User: The target is ChrR, an anti-ECF sigma factor from Pseudomonas, possibly just one domain of it. The site is a sheet edge with neighboring loops, and the design is a 74-residue minibinder.

Target sequence: MRIDTSDPLAWQQQDSREICPLFSAKNEQVCLLRLRPDDPLFTQGIDSAELLVLSGQIETAGQSFERGSWMRLPPGTYPDIAAGSQGATVYLKTGHLLDMPTEA

Starting binder: QYSSEEEFFKELYRAFKKFHKRLAKSKNYEKKIFTFKLKDGSEIKFLFDAKGSADSFWKNALQALYFVYYELNQ

Computed backbone of the complex, before any changes:
Amino acid sequence: MRIDTSDPLAWQQQDSREICPLFSAKNEQVCLLRLRPDDPLFTQGIDSAELLVLSGQIETAGQSFERGSWMRLPPGTYPDIAAGSQGATVYLKTGHLLDMPTEA
Amino acid sequence: QYSSEEEFFKELYRAFKKFHKRLAKSKNYEKKIFTFKLKDGSEIKFLFDAKGSADSFWKNALQALYFVYYELNQ
Repeated sequence: MRIDTSDPLAWQQQDSREICPLFSAKNEQVCLLRLRPDDPLFTQGIDSAELLVLSGQIETAGQSFERGSWMRLPPGTYPDIAAGSQGATVYLKTGHLLDMPTEA
Repeated sequence: QYSSEEEFFKELYRAFKKFHKRLAKSKNYEKKIFTFKLKDGSEIKFLFDAKGSADSFWKNALQALYFVYYELNQ
């Protein structure tokens, strides 16, 4: 399957963020997520996540995760994870870890 | 034909492979940030804090690289 990320029809607006859905299954969601500068990565709790930074940077705890950086996060809330001054695009996978507790 | 993008993804693949081997040897993957330096001097960071196997990381990393390299911008 091929995705043209320059096509506006590939993106859905969600608040200040844009989402490009890639795959959806019972226990697994995969999308591209486009964030404006300083936008929070997660606006609600997550079940679990793995992500790859595709452009810009993601910042948390005084660390900058530039293009090529990876995160694997347990279920929880992460209000301090946000895009840096250049914004960010990330490949985001959630819900894929088996037998993980669901975040309330 | 090689480009800066192709070289970037080759470097990233090597970093993922190295990290996968590191995870496979460790029984204790406490919350840590791992830093890798690419040939152009830039740094990438890996935060690994969720329960899961090294093999699940490798599978998910390869899936992401495949998608980005072959499915995007074609």

How do they meet?

Reply: The binder's second strand pairs with the target's backbone at W70 and R72. Its first helix lies by target R67 and G68, and its second runs past target W70, Y91 and K93. Structures and binding changes here are all computed, not measured. Each step mutates the template, meaning the best binder so far.

User: What does F16→A/K45→A/A64→V do to binding?

Reply: Predicted binding becomes much weaker. In the template, binder F16 and A64 flank target W70, while K45 lies against target F65. Shrinking two large side chains and enlarging a small one may spoil that fit, but the variant has no reliable pose to inspect.

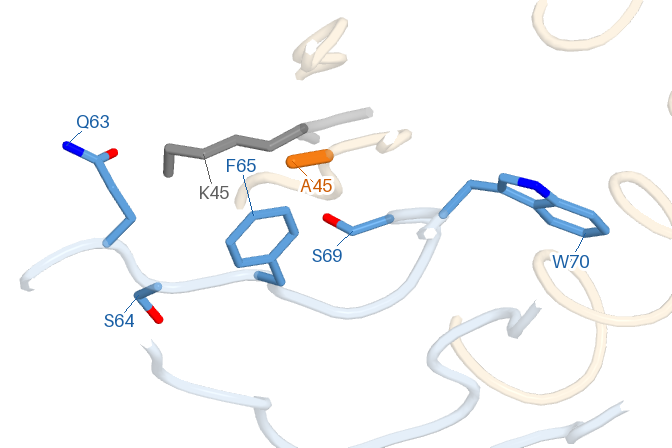
K45→A, overlaid on the template's pose near target F65 and W70, with the old side chain gray, the new one orange and target residues blue. Each close-up shows one of several predicted models, with close polar atoms joined by dashes; the description keeps to bonds found in a majority of the models.

User: Is L12→F/S53→D/A61→L a gain-of-binding variant?

Reply: No, a large loss is predicted. Binder F12 reaches target L52 as well as G68, but position 53 loses its backbone hydrogen bond to target R72. Binder L61 still touches target W70 while A64 no longer does, so the added bulk may displace the second helix.

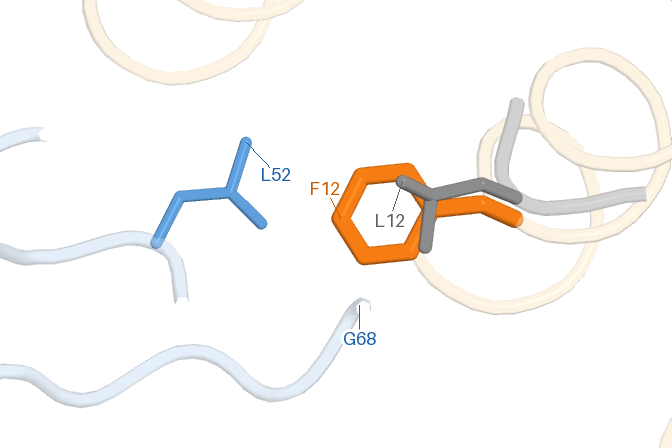
L12→F beside target L52 and G68.

User: Choose a label for F8→S/I33→V/F46→S: beneficial, detrimental or neutral.

Reply: Strongly detrimental, by prediction. Binder position 8 lets go of target R67, and 33 loses target F65. Binder S46 still touches target W70, but offers little surface to an indole ring. All three shrink hydrophobic side chains, probably thinning the packing.

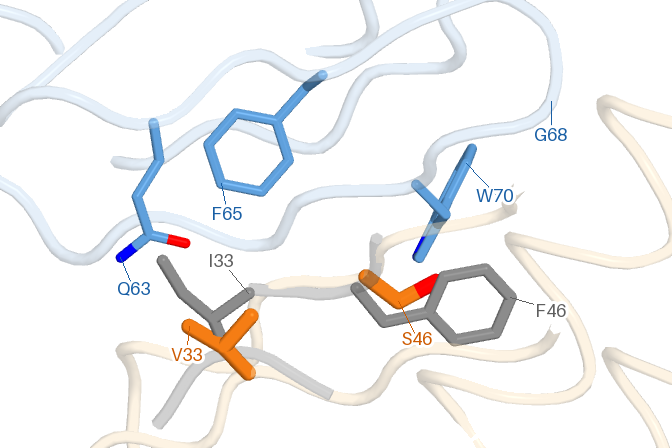
F46→S and I33→V with target Q63, F65, G68 and W70.

User: Estimate whether I44→T/F48→R/Q63→Y improves, impairs or maintains binding.

Reply: It likely impairs it. Binder T44 stays on target G68, but R48 only grazes target R72, where phenylalanine packed and a second positive charge may be unwelcome. Binder positions 63 and 60 both lose hydrogen bonds to target K93.

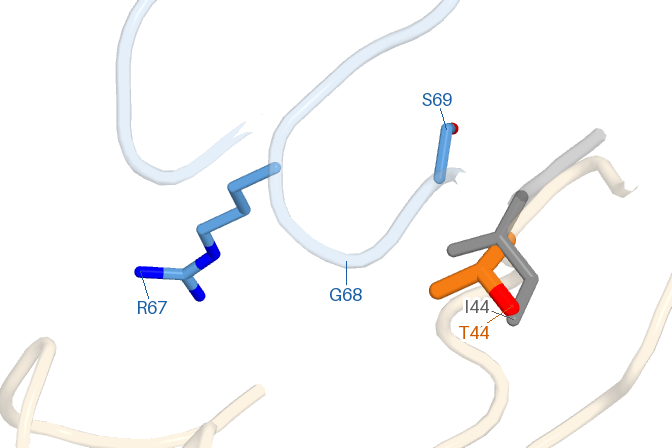
I44→T near target R67, G68 and S69.

User: Before I order A50→E/S53→D/N60→I, does it hurt binding?

Reply: No, it's predicted to be essentially neutral, and the template stays. Binder I60 trades hydrogen bonds to target E50 and K93 for packing on target E50 and H96. Position 50 loses target L73, and D53 hardly reaches target R72. The new packing may offset these losses, and S53→D alone seems unlikely to explain the second step's drop.

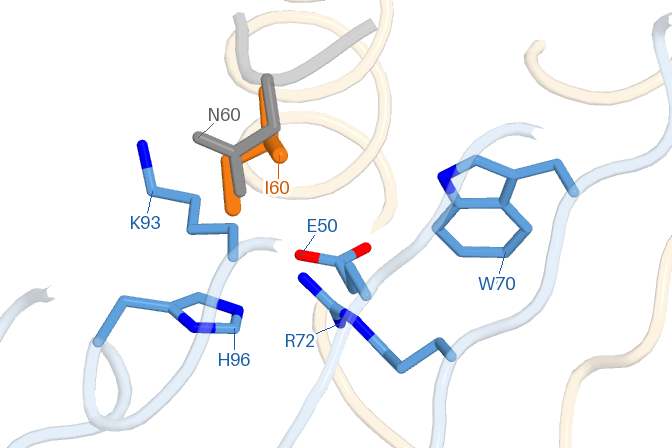
N60→I among target E50, W70, R72, K93 and H96.

User: What consequence does N60→D/F67→T/L72→I have?

Reply: Modelled binding becomes stronger, and this becomes the template. Binder D60 forms salt bridges with target R72 and K93, plausibly outweighing the like charge of nearby target E50. Binder T67 keeps target Y91 but gives up I3 and L22, while I72 keeps target L32 and loses I3. Charge pairing is an attractive explanation, though no mutation is isolated.

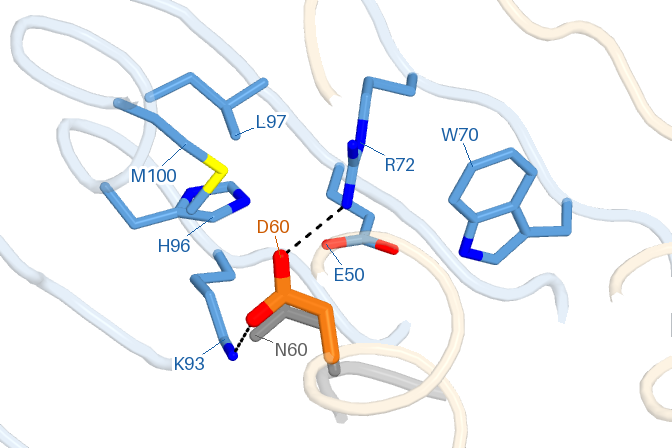
N60→D with target E50, R72, K93 and their neighbors.

User: Should F8→Y/F57→D/A64→S count as a gain?

Reply: No, it is expected to lose a great deal of binding. Binder Y8 adds hydrogen bonds to the target backbone at R67 and G68, and S64 adds one to target E50. But D57 abandons target W70 for a salt bridge with R72, and binder D60 and Q63 lose their bonds to target K93. The new polar contacts apparently cannot replace the old arrangement.

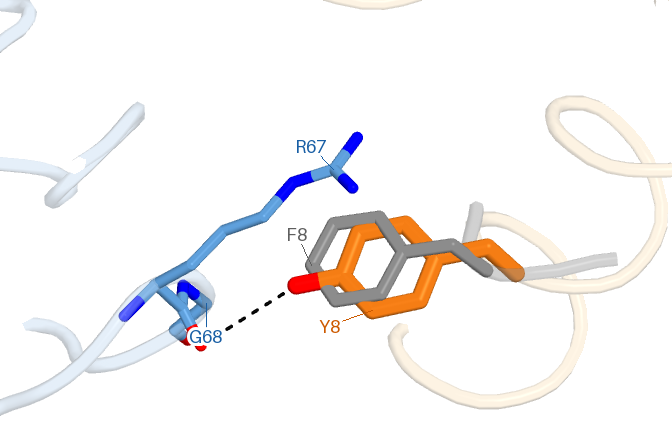
F8→Y beside target R67 and G68.

User: Which label fits F16→D/F19→M/L47→Y?

Reply: Detrimental, with a large predicted drop. Binder positions 16 and 19 both leave target W70, though 19 was only brushing it. Y47 preserves the strand pairing and adds target L73. The likelier culprit is aspartate replacing a ring next to the tryptophan.

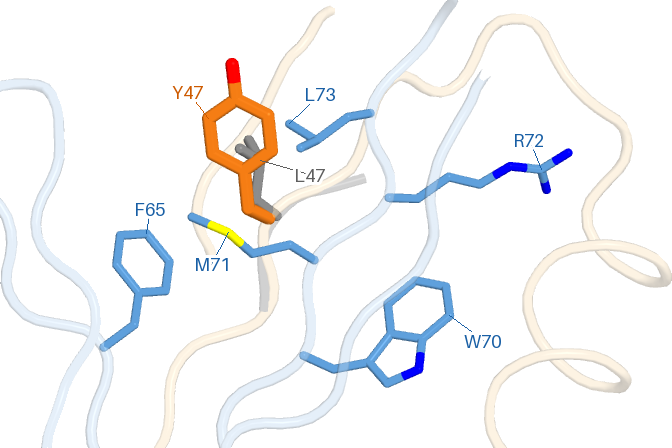
L47→Y with target F65 and W70 through L73.

User: Would you expect F8→L/F9→Y/E43→D to improve, impair or maintain binding?

Reply: I'd expect it to impair binding. Binder L8 retains target R67 but loses G68, Y9 loses a faint contact with target R67, and position 43 stays marginal at target E66. A ring at 8 may cover this target loop better.

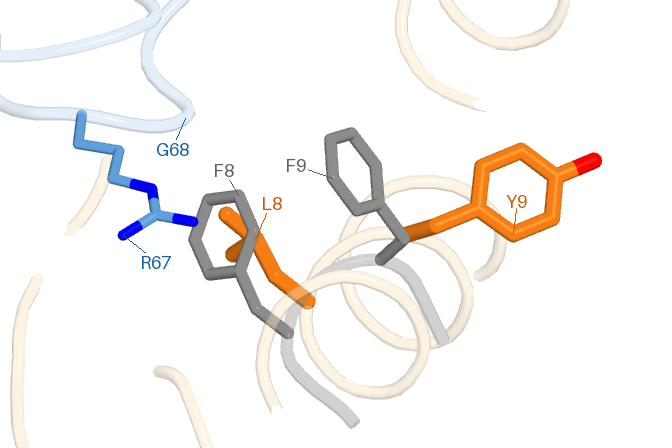
F8→L and F9→Y near target R67 and G68.

User: Would ordering L12→H/K45→S/F46→K cost me binding?

Reply: Yes, predicted binding suffers badly. In the template, binder L12 touches target L52 and G68, K45 lies on target F65, and F46 meets target W70. The replacements probably suit these nonpolar contacts poorly, but no dependable pose emerges to check that.

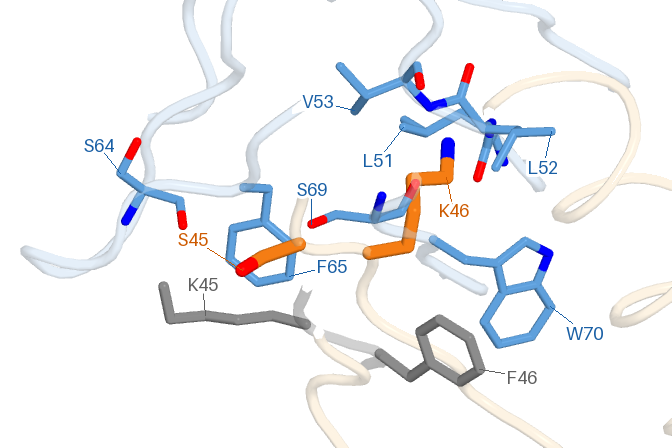
K45→S and F46→K, overlaid on the template's pose near target L52, F65 and W70.

User: How does K45→H/D49→M/F57→M affect binding?

Reply: It is predicted to be about unchanged, so the template stays. Binder H45 keeps the strand pairing and target F65, and hydrogen-bonds to target Q63 instead of S64. M49 keeps its backbone bond to target R72, and M57 still packs on target W70. Lysine at 45 and a ring at 57 both look replaceable if the packing survives.

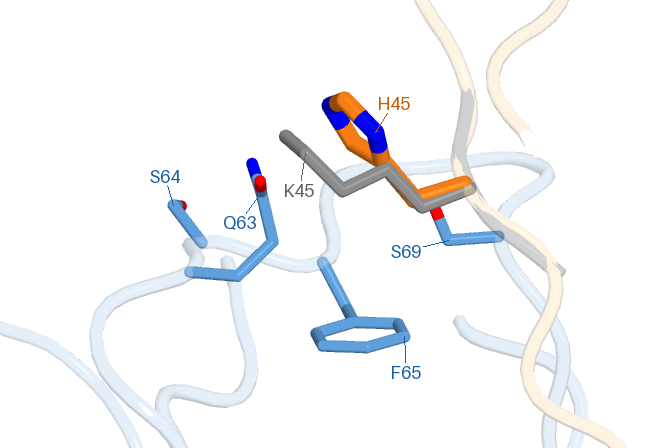
K45→H with target Q63, S64, F65 and S69.

User: Does F8→Y/E30→K/D49→L gain binding?

Reply: Yes, a gain is predicted, and all three carry forward into the template. Binder Y8 hydrogen-bonds to the backbone of target R67. L49 keeps the strand pairing and adds target L73 to its P74 contact, a sensible setting for leucine. Position 30 has no lasting target contact before or after. Binder D60 also trades its bridge to target R72 for a hydrogen bond to H96. Credit cannot be divided among the mutations.

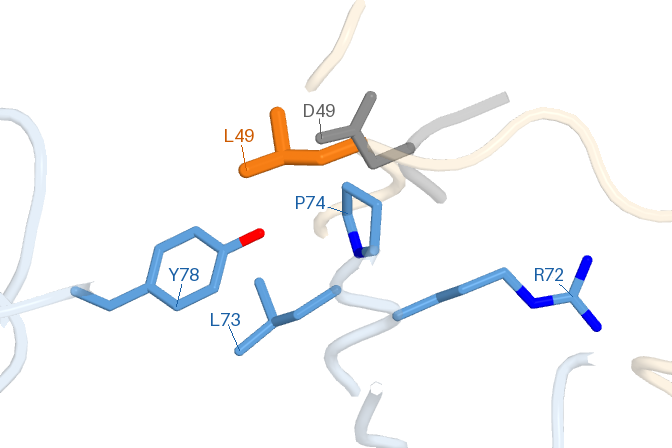
D49→L with target R72, L73, P74 and Y78.

User: Is F9→Y/F57→D/A64→S beneficial, detrimental or neutral?

Reply: Heavily detrimental in the model. Binder Y9 stays peripheral, while D57 and S64 both leave target W70, bonding to target R72 and K93 respectively. Binder S56 and D60 lose their own bonds to those two, suggesting that the newcomers compete for partners while uncovering the tryptophan.

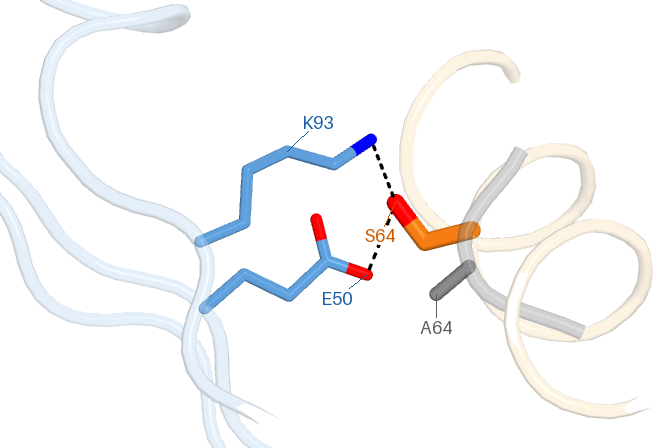
A64→S near target E50 and K93, with the old binder overlaid on the new pose.

User: What is your estimate for I33→M/F48→Q/E71→Q?

Reply: It likely impairs binding severely. Binder M33 keeps target Q63 and F65, Q48 still meets target W70 and R72, and Q71 hydrogen-bonds to the target backbone at I3 and D4. Yet the pose shifts, and binder S56 loses target R72. Removing the ring at 48 may be responsible, but the contacts don't settle it.

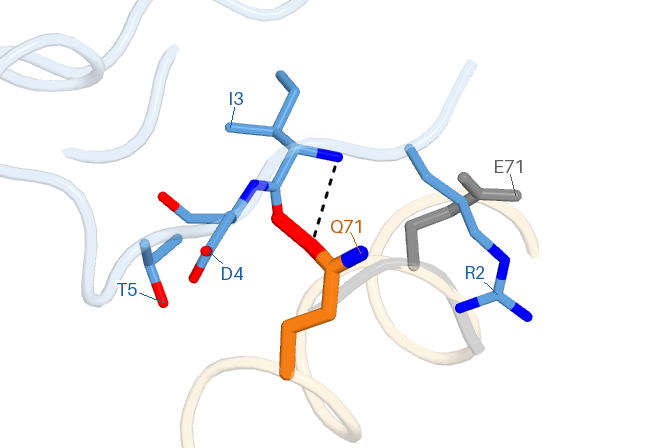
E71→Q by target R2 through T5, with the old binder overlaid on the new pose.

User: Before F16→Y/I33→V/A50→M goes on the order sheet, does it hurt?

Reply: Yes, predicted binding suffers greatly. Binder Y16 stays on target W70, V33 loses target Q63, and M50 reaches further, to target L73 and L97. The binder shifts, separating its L49 from target L73 and its S56 from target R72. Methionine's extra contacts may come at the expense of the overall fit.

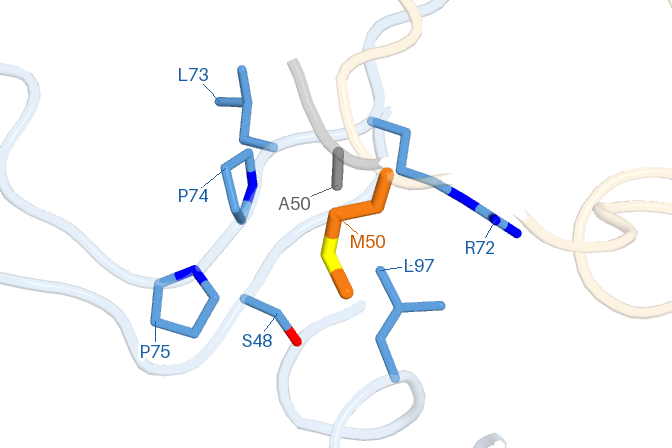
A50→M with target R72, L73, P74 and L97.

User: What happens to binding with F9→Y/G52→A/F57→D?

Reply: Predicted binding becomes weaker. Binder position 9 still just skims target R67, and A52 loses glycine's backbone hydrogen bond to target R72. D57 again swaps target W70 for an R72 salt bridge, now close to the like charge of target E50. This drop is milder than the two combining F57→D with A64→S, hinting that serine adds its own cost.

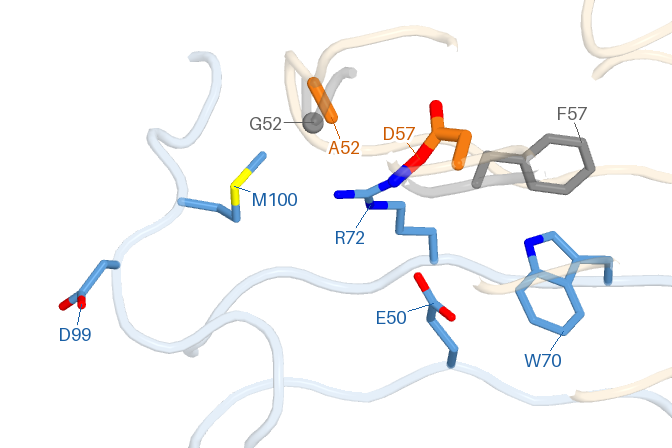
F57→D and G52→A near target E50, W70, R72 and M100.

User: Should F46→R/F48→M/L49→R be considered a gain?

Reply: No, the computed loss is large. Binder R46 hydrogen-bonds to the backbone of target G68, M48 loses target R72, and R49 retains leucine's contacts. The pose moves, and binder S56 again releases target R72. Two rings are gone from around target W70, and added positive charge near R72 may compound that.

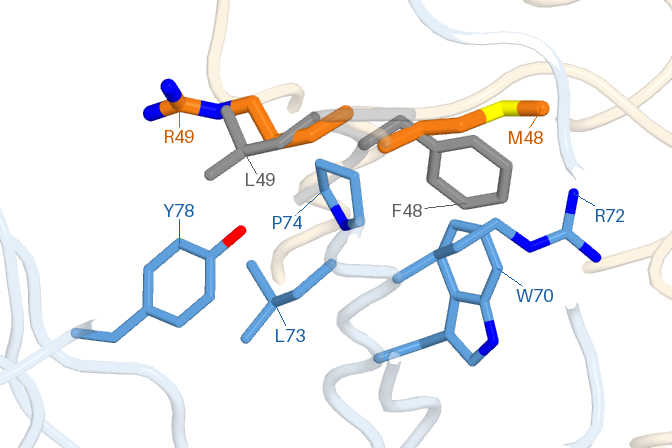
L49→R and F48→M with target W70, R72, L73, P74 and Y78.

User: How would you label I44→N/S56→A/L65→F?

Reply: Very detrimental, as predicted. Binder N44 gains a hydrogen bond to the backbone of target G68, but A56 lacks the hydroxyl that bonded to target R72. F65 of the binder loses leucine's slight contact with target L52. The missing hydroxyl could matter, as could a polar residue at 44.

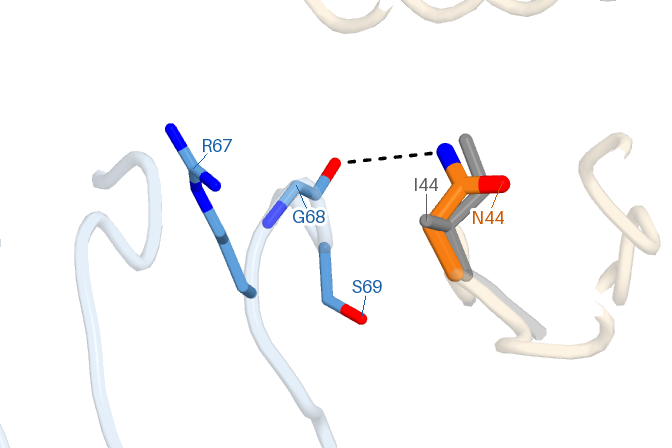
I44→N beside target R67, G68 and S69.

User: Does I44→T/S56→E/T67→W improve, impair or maintain binding?

Reply: It likely impairs it sharply. Binder T44 keeps target G68, and W67 adds target L22 to Y91. E56 loses serine's bond to target R72 and forms no salt bridge despite its opposite charge, perhaps because it is too long for that spot.

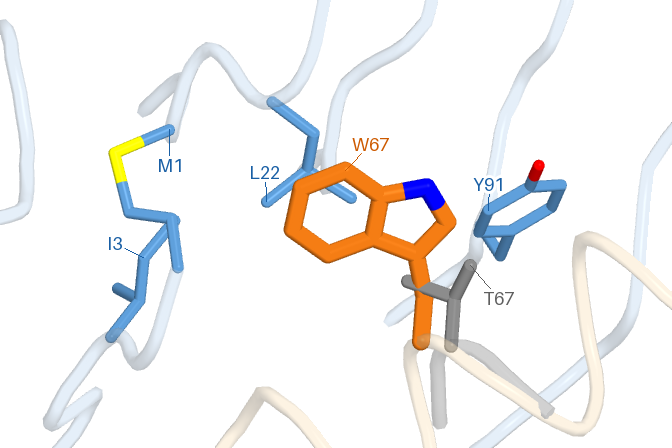
T67→W with target M1, I3, L22 and Y91.

User: Which design comes out best, and what does this target want?

Reply: The template from the twelfth step, carrying F8→Y/E30→K/D49→L/N60→D/F67→T/L72→I. It has a confidently modelled interface and is predicted to bind better than the start.

Final binder: QYSSEEEYFKELYRAFKKFHKRLAKSKNYKKKIFTFKLKDGSEIKFLFLAKGSADSFWKDALQALYTVYYEINQ

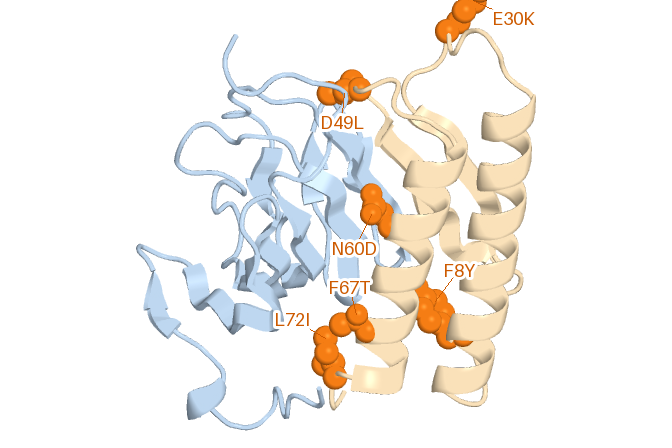
The final complex, with the target pale blue, the binder pale orange and side chains that differ from the start as orange spheres.

The predictions favor a binder strand spanning 45 to 49 that pairs with the target backbone at W70 and R72, with hydrophobic side chains around target W70: phenylalanine at binder 16, 46 and 48, phenylalanine or methionine at 57, and alanine at 64.

Near target R72 they favor glycine at binder 52 and serine at 56, with aspartate at 60 facing target K93 and H96. At the edges they favor tyrosine at binder 8 by target R67, isoleucine at 33 by target F65 and at 44 by target G68, and leucine at 49 by target L73 and P74. Binder 67 need not be large.

They disfavor polar or charged replacements around target W70, and trading existing packing for a new hydrogen bond or salt bridge. Since every step combines mutations, each single-position preference remains an inference.